Side-chain replacements in a nanobody directed at ribosomal protein uL24

The starting design is a nanobody (VHH) modelled against bacterial large ribosomal subunit protein uL24, where it sits mainly on the strands and loops near the target's C-terminus. All structures and outcomes described here are computed predictions, not experimental measurements.

Target sequence: MKVKIHKGDTVEVISGRREDKGKRGEVIRVLPDEGRVVVQGVNLRTKHQRQVQAQGRTINPGLVKFEAPIHISNVMLVCPKCGKATRVGINRQAEKAVRVCKKCQAVIDD

Starting design: EVQLLESGGGEVQPGGSLRLSCAASGFTFSEASMSWYRQAPGKQREWVSTITRDGNTYYAESVKGRFTISRDNAKNTLYLQMSSLRAEDTAVYYCAALFIEDDEDLDDFIINGLYWGQGTLVTVKP

Structure prediction before any mutation:
Amino acid sequence: MKVKIHKGDTVEVISGRREDKGKRGEVIRVLPDEGRVVVQGVNLRTKHQRQVQAQGRTINPGLVKFEAPIHISNVMLVCPKCGKATRVGINRQAEKAVRVCKKCQAVIDD
Amino acid sequence: EVQLLESGGGEVQPGGSLRLSCAASGFTFSEASMSWYRQAPGKQREWVSTITRDGNTYYAESVKGRFTISRDNAKNTLYLQMSSLRAEDTAVYYCAALFIEDDEDLDDFIINGLYWGQGTLVTVKP
Repeated sequence: MKVKIHKGDTVEVISGRREDKGKRGEVIRVLPDEGRVVVQGVNLRTKHQRQVQAQGRTINPGLVKFEAPIHISNVMLVCPKCGKATRVGINRQAEKAVRVCKKCQAVIDD
Repeated sequence: EVQLLESGGGEVQPGGSLRLSCAASGFTFSEASMSWYRQAPGKQREWVSTITRDGNTYYAESVKGRFTISRDNAKNTLYLQMSSLRAEDTAVYYCAALFIEDDEDLDDFIINGLYWGQGTLVTVKP
């Protein structure tokens, strides 16, 4: 599945968990084979973290929160030009695919 | 072939006004979404305003309340009325035409073409 959402985009949650609906967050990871994204502050889960040594520091065991993946159907892109949650189109006639906001019709990938 | 020719640029004082025009040919003007972009020296091209084929208008926050986009489908012409001009509005202004098609079967929309003019220079003296 070709995913129109890129790492670094701001998205708005439009469906899924009630506590997440309406939140806006930055996409921190894209999982294109699964059609899923990881959005900062969205779909928070809790895991038990074991004691680890990282870069000369000890990370103590305990409960930590992390963002679990969410399917792209649950989010909409927030257009960086007009600020509205929107669908995007891709211009496939150009040598590179270029995303365009459906609402304000501005080019997003410049 | 699609042609877009911008005109109306020039030098103005701060607080002044200009009206830009973009004469279009080589396509059905009424079916295109039309936009203005600008590029200041040493900066990336910046979206300014769009008017859709249905007449809906959108503006960048930096120009809201000062610029008005309009179109005359009978004359195949796009306009940008610029008022309360500031030094930061100095740029080459480009006309753009966008053709889109909504596809119900794919739950998506398709961009059939995106075309650019050659630009017209607007200089607002400091």

Residues are numbered sequentially along each chain, not by an antibody scheme. In the binder's CDR3, F109 rests on target V88, G89 and K102, and I111 on target G89, I90, N91 and V100, a surface made mostly of strands. Binder D102 and D108 form salt bridges with target K102 and K4, respectively. Binder L98 lies against target Q105, and the backbone of binder N112 hydrogen bonds to target Q93.

The rest of the nanobody meets target loops. Framework W47 covers target K81, C104 and A106, and CDR2 Y58 covers target K103 and C104. Hydrogen bonds link binder S33 to target Q105, binder T50 to the target C104 backbone, and binder Y37 to the target V107 backbone. Each design below is made from, and compared with, the best so far, called the working design.

Variant F109Y has lower predicted target affinity than the starting design. The phenylalanine lies on target V88, G89 and K102, whereas the tyrosine variant cannot be placed reliably. The added hydroxyl may be poorly accommodated on this largely nonpolar patch. F109 stays.

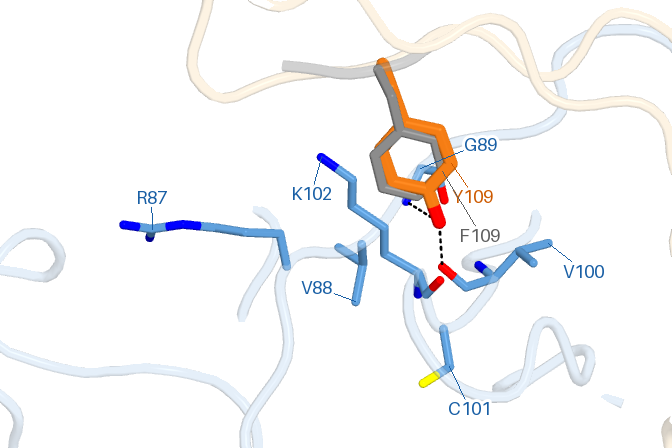
Binder F109Y beside target V88, G89, V100 and K102, with the old side chain in gray, the new one in orange and target residues in blue. In every panel, a dashed line is a polar contact in that particular model; only those that persist from model to model count as bonds in the text.

D107S and I111V, applied together in CDR3, yield a binder predicted to be tighter. Serine, like aspartate, only grazes target R87. Valine keeps the isoleucine's contacts with target G89, I90, N91 and V100, and binder L98 now reaches target V100. The smaller branched side chain may let the loop settle closer, but neither replacement can be credited alone. Both enter the working design.

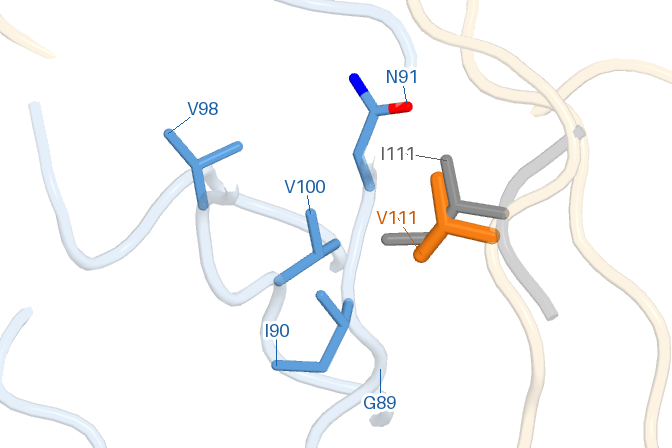
Binder I111V with target G89, I90, N91 and V100.

In the variant with F109S and N112T, predicted recognition of the target is far poorer. In the working design, F109 spans target V88, G89, V100, C101 and K102, while N112 only brushes target Q93. The variant has no dependable bound model. Loss of the ring is the likelier cause, although this design does not separate the two replacements. Neither is kept.

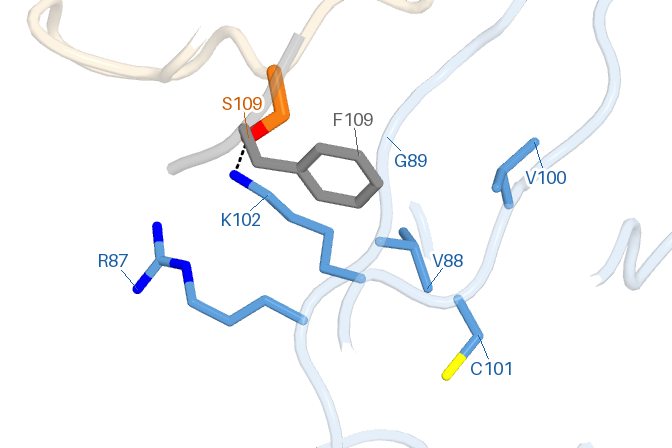
Binder F109S with target V88, G89, V100 and K102.

Variant S35R has far lower predicted affinity and is dropped. This CDR1 serine makes only marginal contact with target Q105, and the arginine variant's placement is uncertain. A long, charged side chain probably lacks room here.

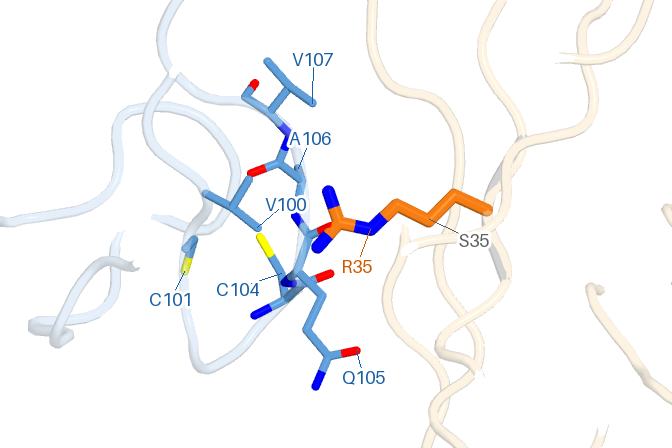
Binder S35R, overlaid on the working design's pose, near target C104, Q105 and A106.

L114E yields a binder expected to be looser, so leucine stays. This CDR3 residue lightly touches target N91, Q93 and V107. With no reliable model of the variant, the contacts do not explain the loss.

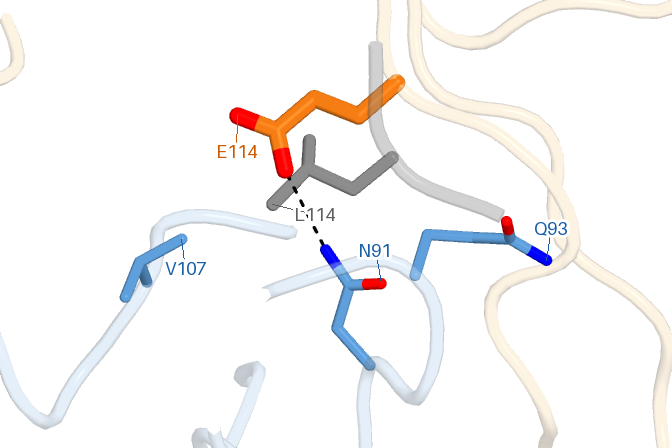
Binder L114E with target N91, Q93 and V107.

In the I100Y variant, predicted recognition is better. Isoleucine at this CDR3 position simply lies against target Q105, while tyrosine keeps that packing and adds a hydrogen bond to it. A ring bearing a polar group plausibly suits the glutamine amide better than a pure hydrocarbon does. I100Y is carried forward.

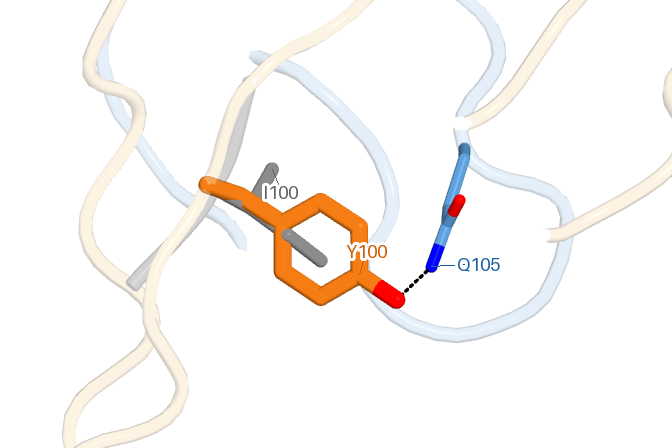
Binder I100Y with target Q105.

Variant S33G has higher predicted affinity than the working design. Glycine gives up the CDR1 serine's hydrogen bond to target Q105 and scarcely touches that residue, but binder T50 now packs against it. Also lost are hydrogen bonds from binder Y58 to the target K103 backbone and from the binder S107 backbone to target R87, along with the salt bridge from binder D108 to target K4. These contacts do not readily explain the gain, though removing the side chain may give target Q105 room to settle. S33G joins the working design.

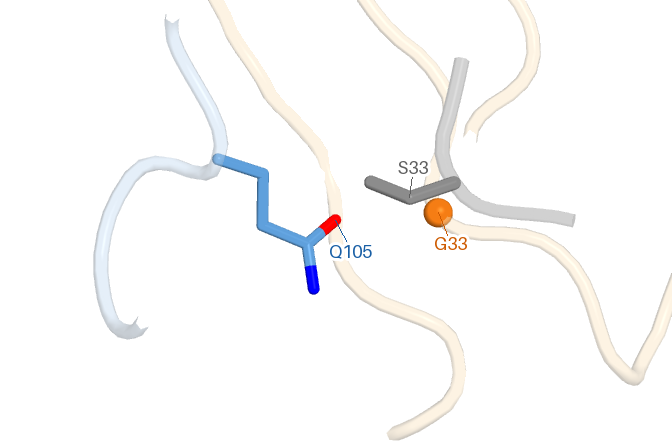
Binder S33G with target Q105.

Y58W yields a binder predicted to be about equivalent to the working design. The CDR2 tyrosine lies on target K84, K103 and C104. Tryptophan keeps these contacts, reaches target C82 and hydrogen bonds to the target K103 backbone, without evident benefit. Either aromatic ring appears adequate, and Y58 is retained.

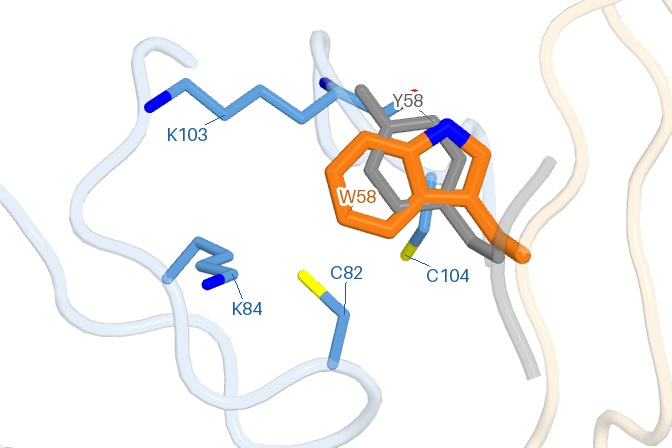
Binder Y58W with target C82, K84, K103 and C104.

With F109S alone, modelled recognition is far poorer. Serine is too small to cover the phenylalanine's footprint on target V88, G89, V100, C101 and K102, and no convincing complex emerges. This replacement is therefore damaging even without N112T, and it is discarded.

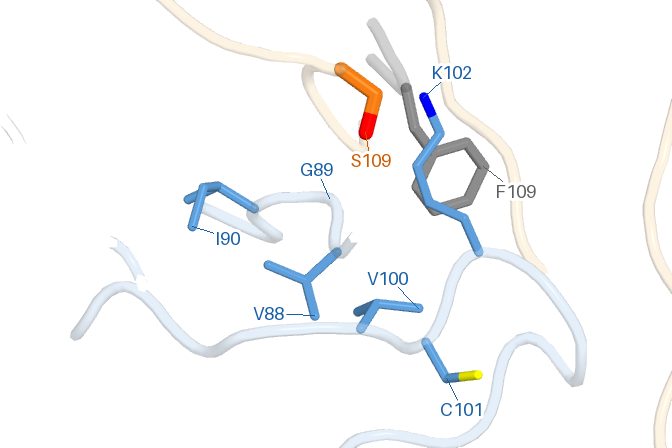
Binder F109S with target V88, G89, V100, C101 and K102.

The variant combining F109P and G113A has far lower predicted affinity and no settled bound position. Proline removes the aromatic packing and restricts the CDR3 backbone, while alanine adds a methyl group where glycine skims target N91 and Q93. Either could distort the loop, and neither is kept.

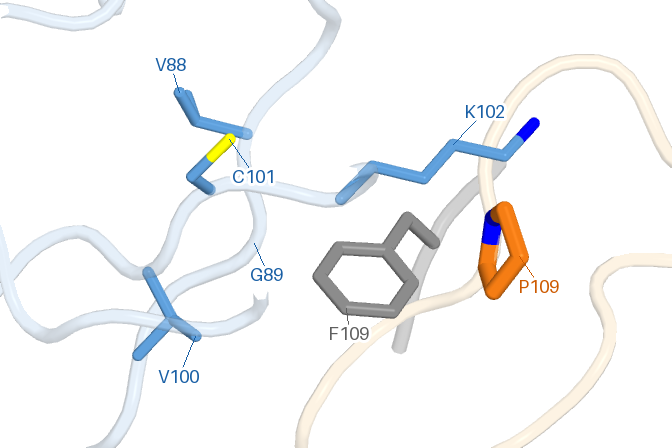
Binder F109P, overlaid on the working design's pose, near target V88, G89, V100 and K102.

V111S yields a binder computed to be far looser. Valine covers target G89, I90, N91 and V100, whereas the serine variant cannot be positioned with confidence. This strand surface seems to need nonpolar bulk that serine lacks, so V111 stays.

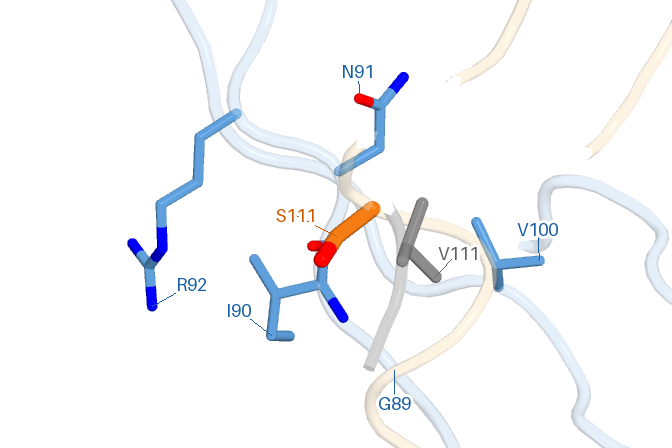
Binder V111S, overlaid on the working design's pose, near target G89, I90, N91 and V100.

In the D102T variant, predicted recognition is essentially intact. The CDR3 aspartate forms a salt bridge with target K102, while threonine makes no lasting target contact. The bridge apparently contributes little, as is common for ion pairs exposed to water. The working design keeps D102.

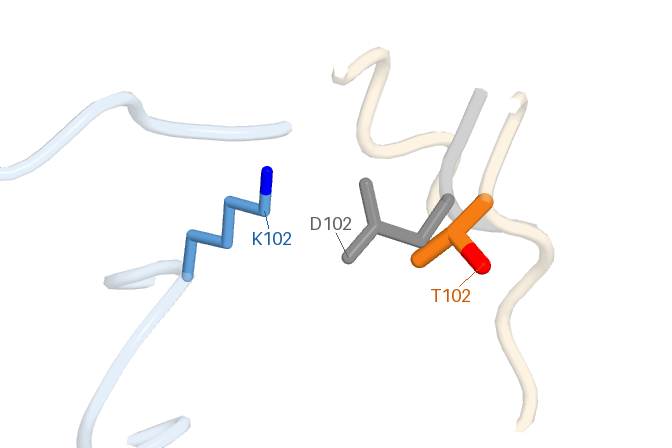
Binder D102T with target K102.

Variant F109Q has far lower predicted affinity and is set aside. Glutamine is longer than serine, yet it too gives no trustworthy complex. A flexible polar chain seems a poor substitute for a flat ring over target V88, G89 and V100.

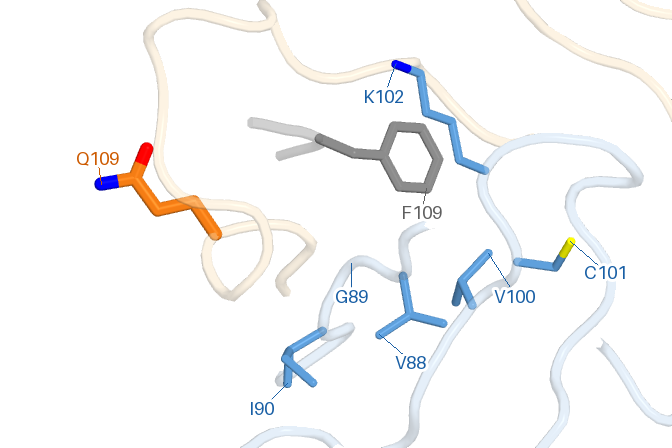
Binder F109Q, overlaid on the working design's pose, near target V88, G89, V100 and K102.

G33Y yields a binder predicted to be far looser, with no well-defined placement. Tyrosine probably crowds target Q105, which glycine hardly touches. This fits the ranking of glycine over serine at this position, and G33 remains.

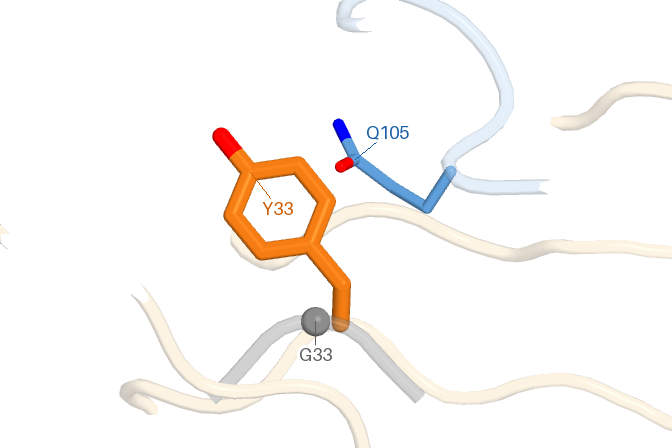
Binder G33Y with target Q105.

In the V111P variant, computed recognition is far poorer and the bound arrangement is unresolved. Proline is close to valine in size, but it lacks a backbone NH and may bend CDR3 away from target G89, I90, N91 and V100. Valine is retained.

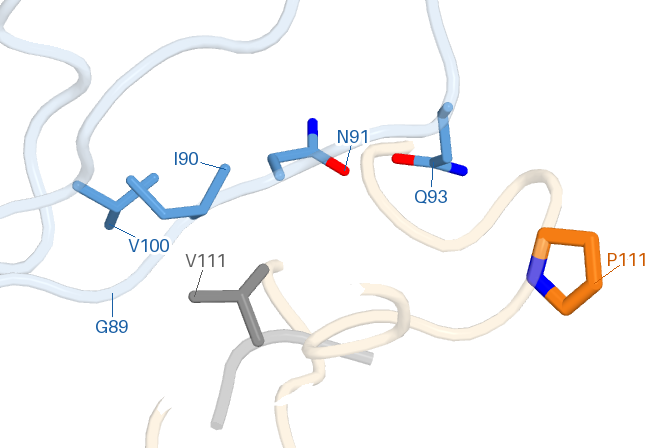
Binder V111P, overlaid on the working design's pose, near target G89, I90, N91 and V100.

Variant Y58D has far lower predicted affinity and gives no reliable complex. Although target K84 and K103 are positively charged, aspartate does not make up for the ring that lay against them and target C104. Broad packing seems to matter more here than opposite charge, and Y58 stays.

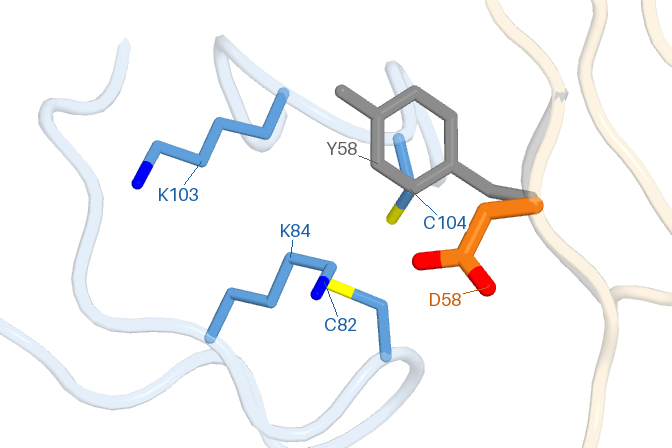
Binder Y58D, overlaid on the working design's pose, near target C82, K84, K103 and C104.

V111Y and L114Y together yield a binder expected to be looser. Y111 packs against target G89 and V100 and forms a backbone-to-backbone hydrogen bond with target I90, but loses the valine's packing on target I90 and N91. Y114 keeps the backbone hydrogen bond to target Q93 that leucine makes in the working design, bonds to the target Q105 backbone and rests on target V107. Binder I110 gains contact with target R92, while binder L98 loses target V100. The larger rings may shift CDR3 unfavorably despite the new contacts, but their effects cannot be separated. Neither is kept.

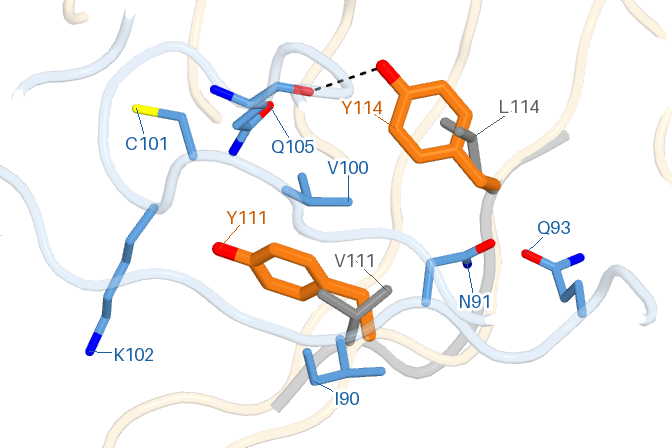
Binder V111Y and L114Y with target I90, N91, Q93, V100 and Q105.

In the T50F variant, predicted recognition is far poorer. The CDR2 threonine hydrogen bonds to the target C104 backbone and sits against target C104 and Q105. Phenylalanine lacks the hydroxyl and is probably too large for the space. The variant has no credible bound model and is dropped.

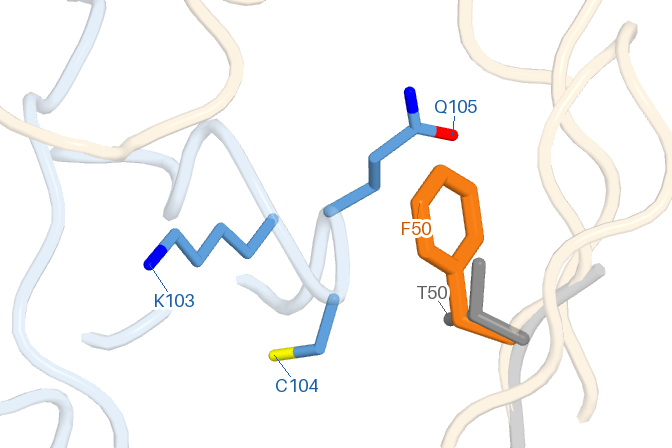
Binder T50F, overlaid on the working design's pose, near target K103, C104 and Q105.

The best design overall carries S33G, I100Y, D107S and I111V. It is predicted to bind far better than the starting design, and its interface is modelled with confidence.

Final design: EVQLLESGGGEVQPGGSLRLSCAASGFTFSEAGMSWYRQAPGKQREWVSTITRDGNTYYAESVKGRFTISRDNAKNTLYLQMSSLRAEDTAVYYCAALFYEDDEDLSDFIVNGLYWGQGTLVTVKP

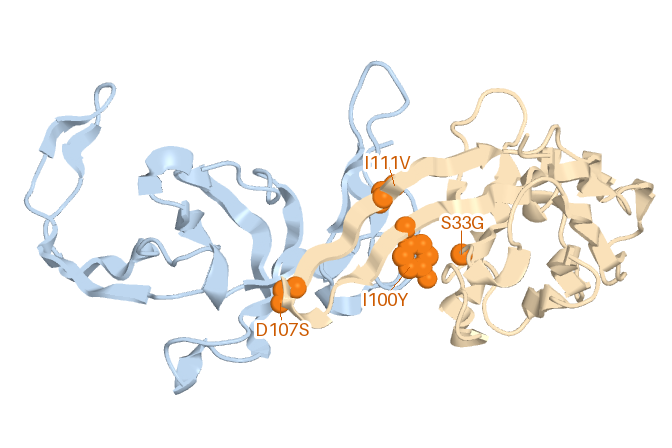
The final complex, with the target in pale blue, the binder in pale orange and side chains that differ from the start as orange spheres.

Against the target's strands, the predictions favor closely fitting nonpolar side chains: phenylalanine at binder position 109 and a compact branched residue such as valine at 111. Around target C104 and Q105, they favor a binder with tyrosine at 100, an aromatic ring at 58, and small residues at 33, 35 and 50, namely glycine, serine and threonine. Binder Y37, W47, L98 and L114 supply further contacts, although the first three are not varied here. Binder D102 and E104 both pair with target K102, but the D102 bridge appears dispensable. The predictions disfavor polar residues or proline at 109 and 111, even tyrosine at 109, as well as bulky side chains at 33, 35 and 50 and acidic ones at 58 and 114.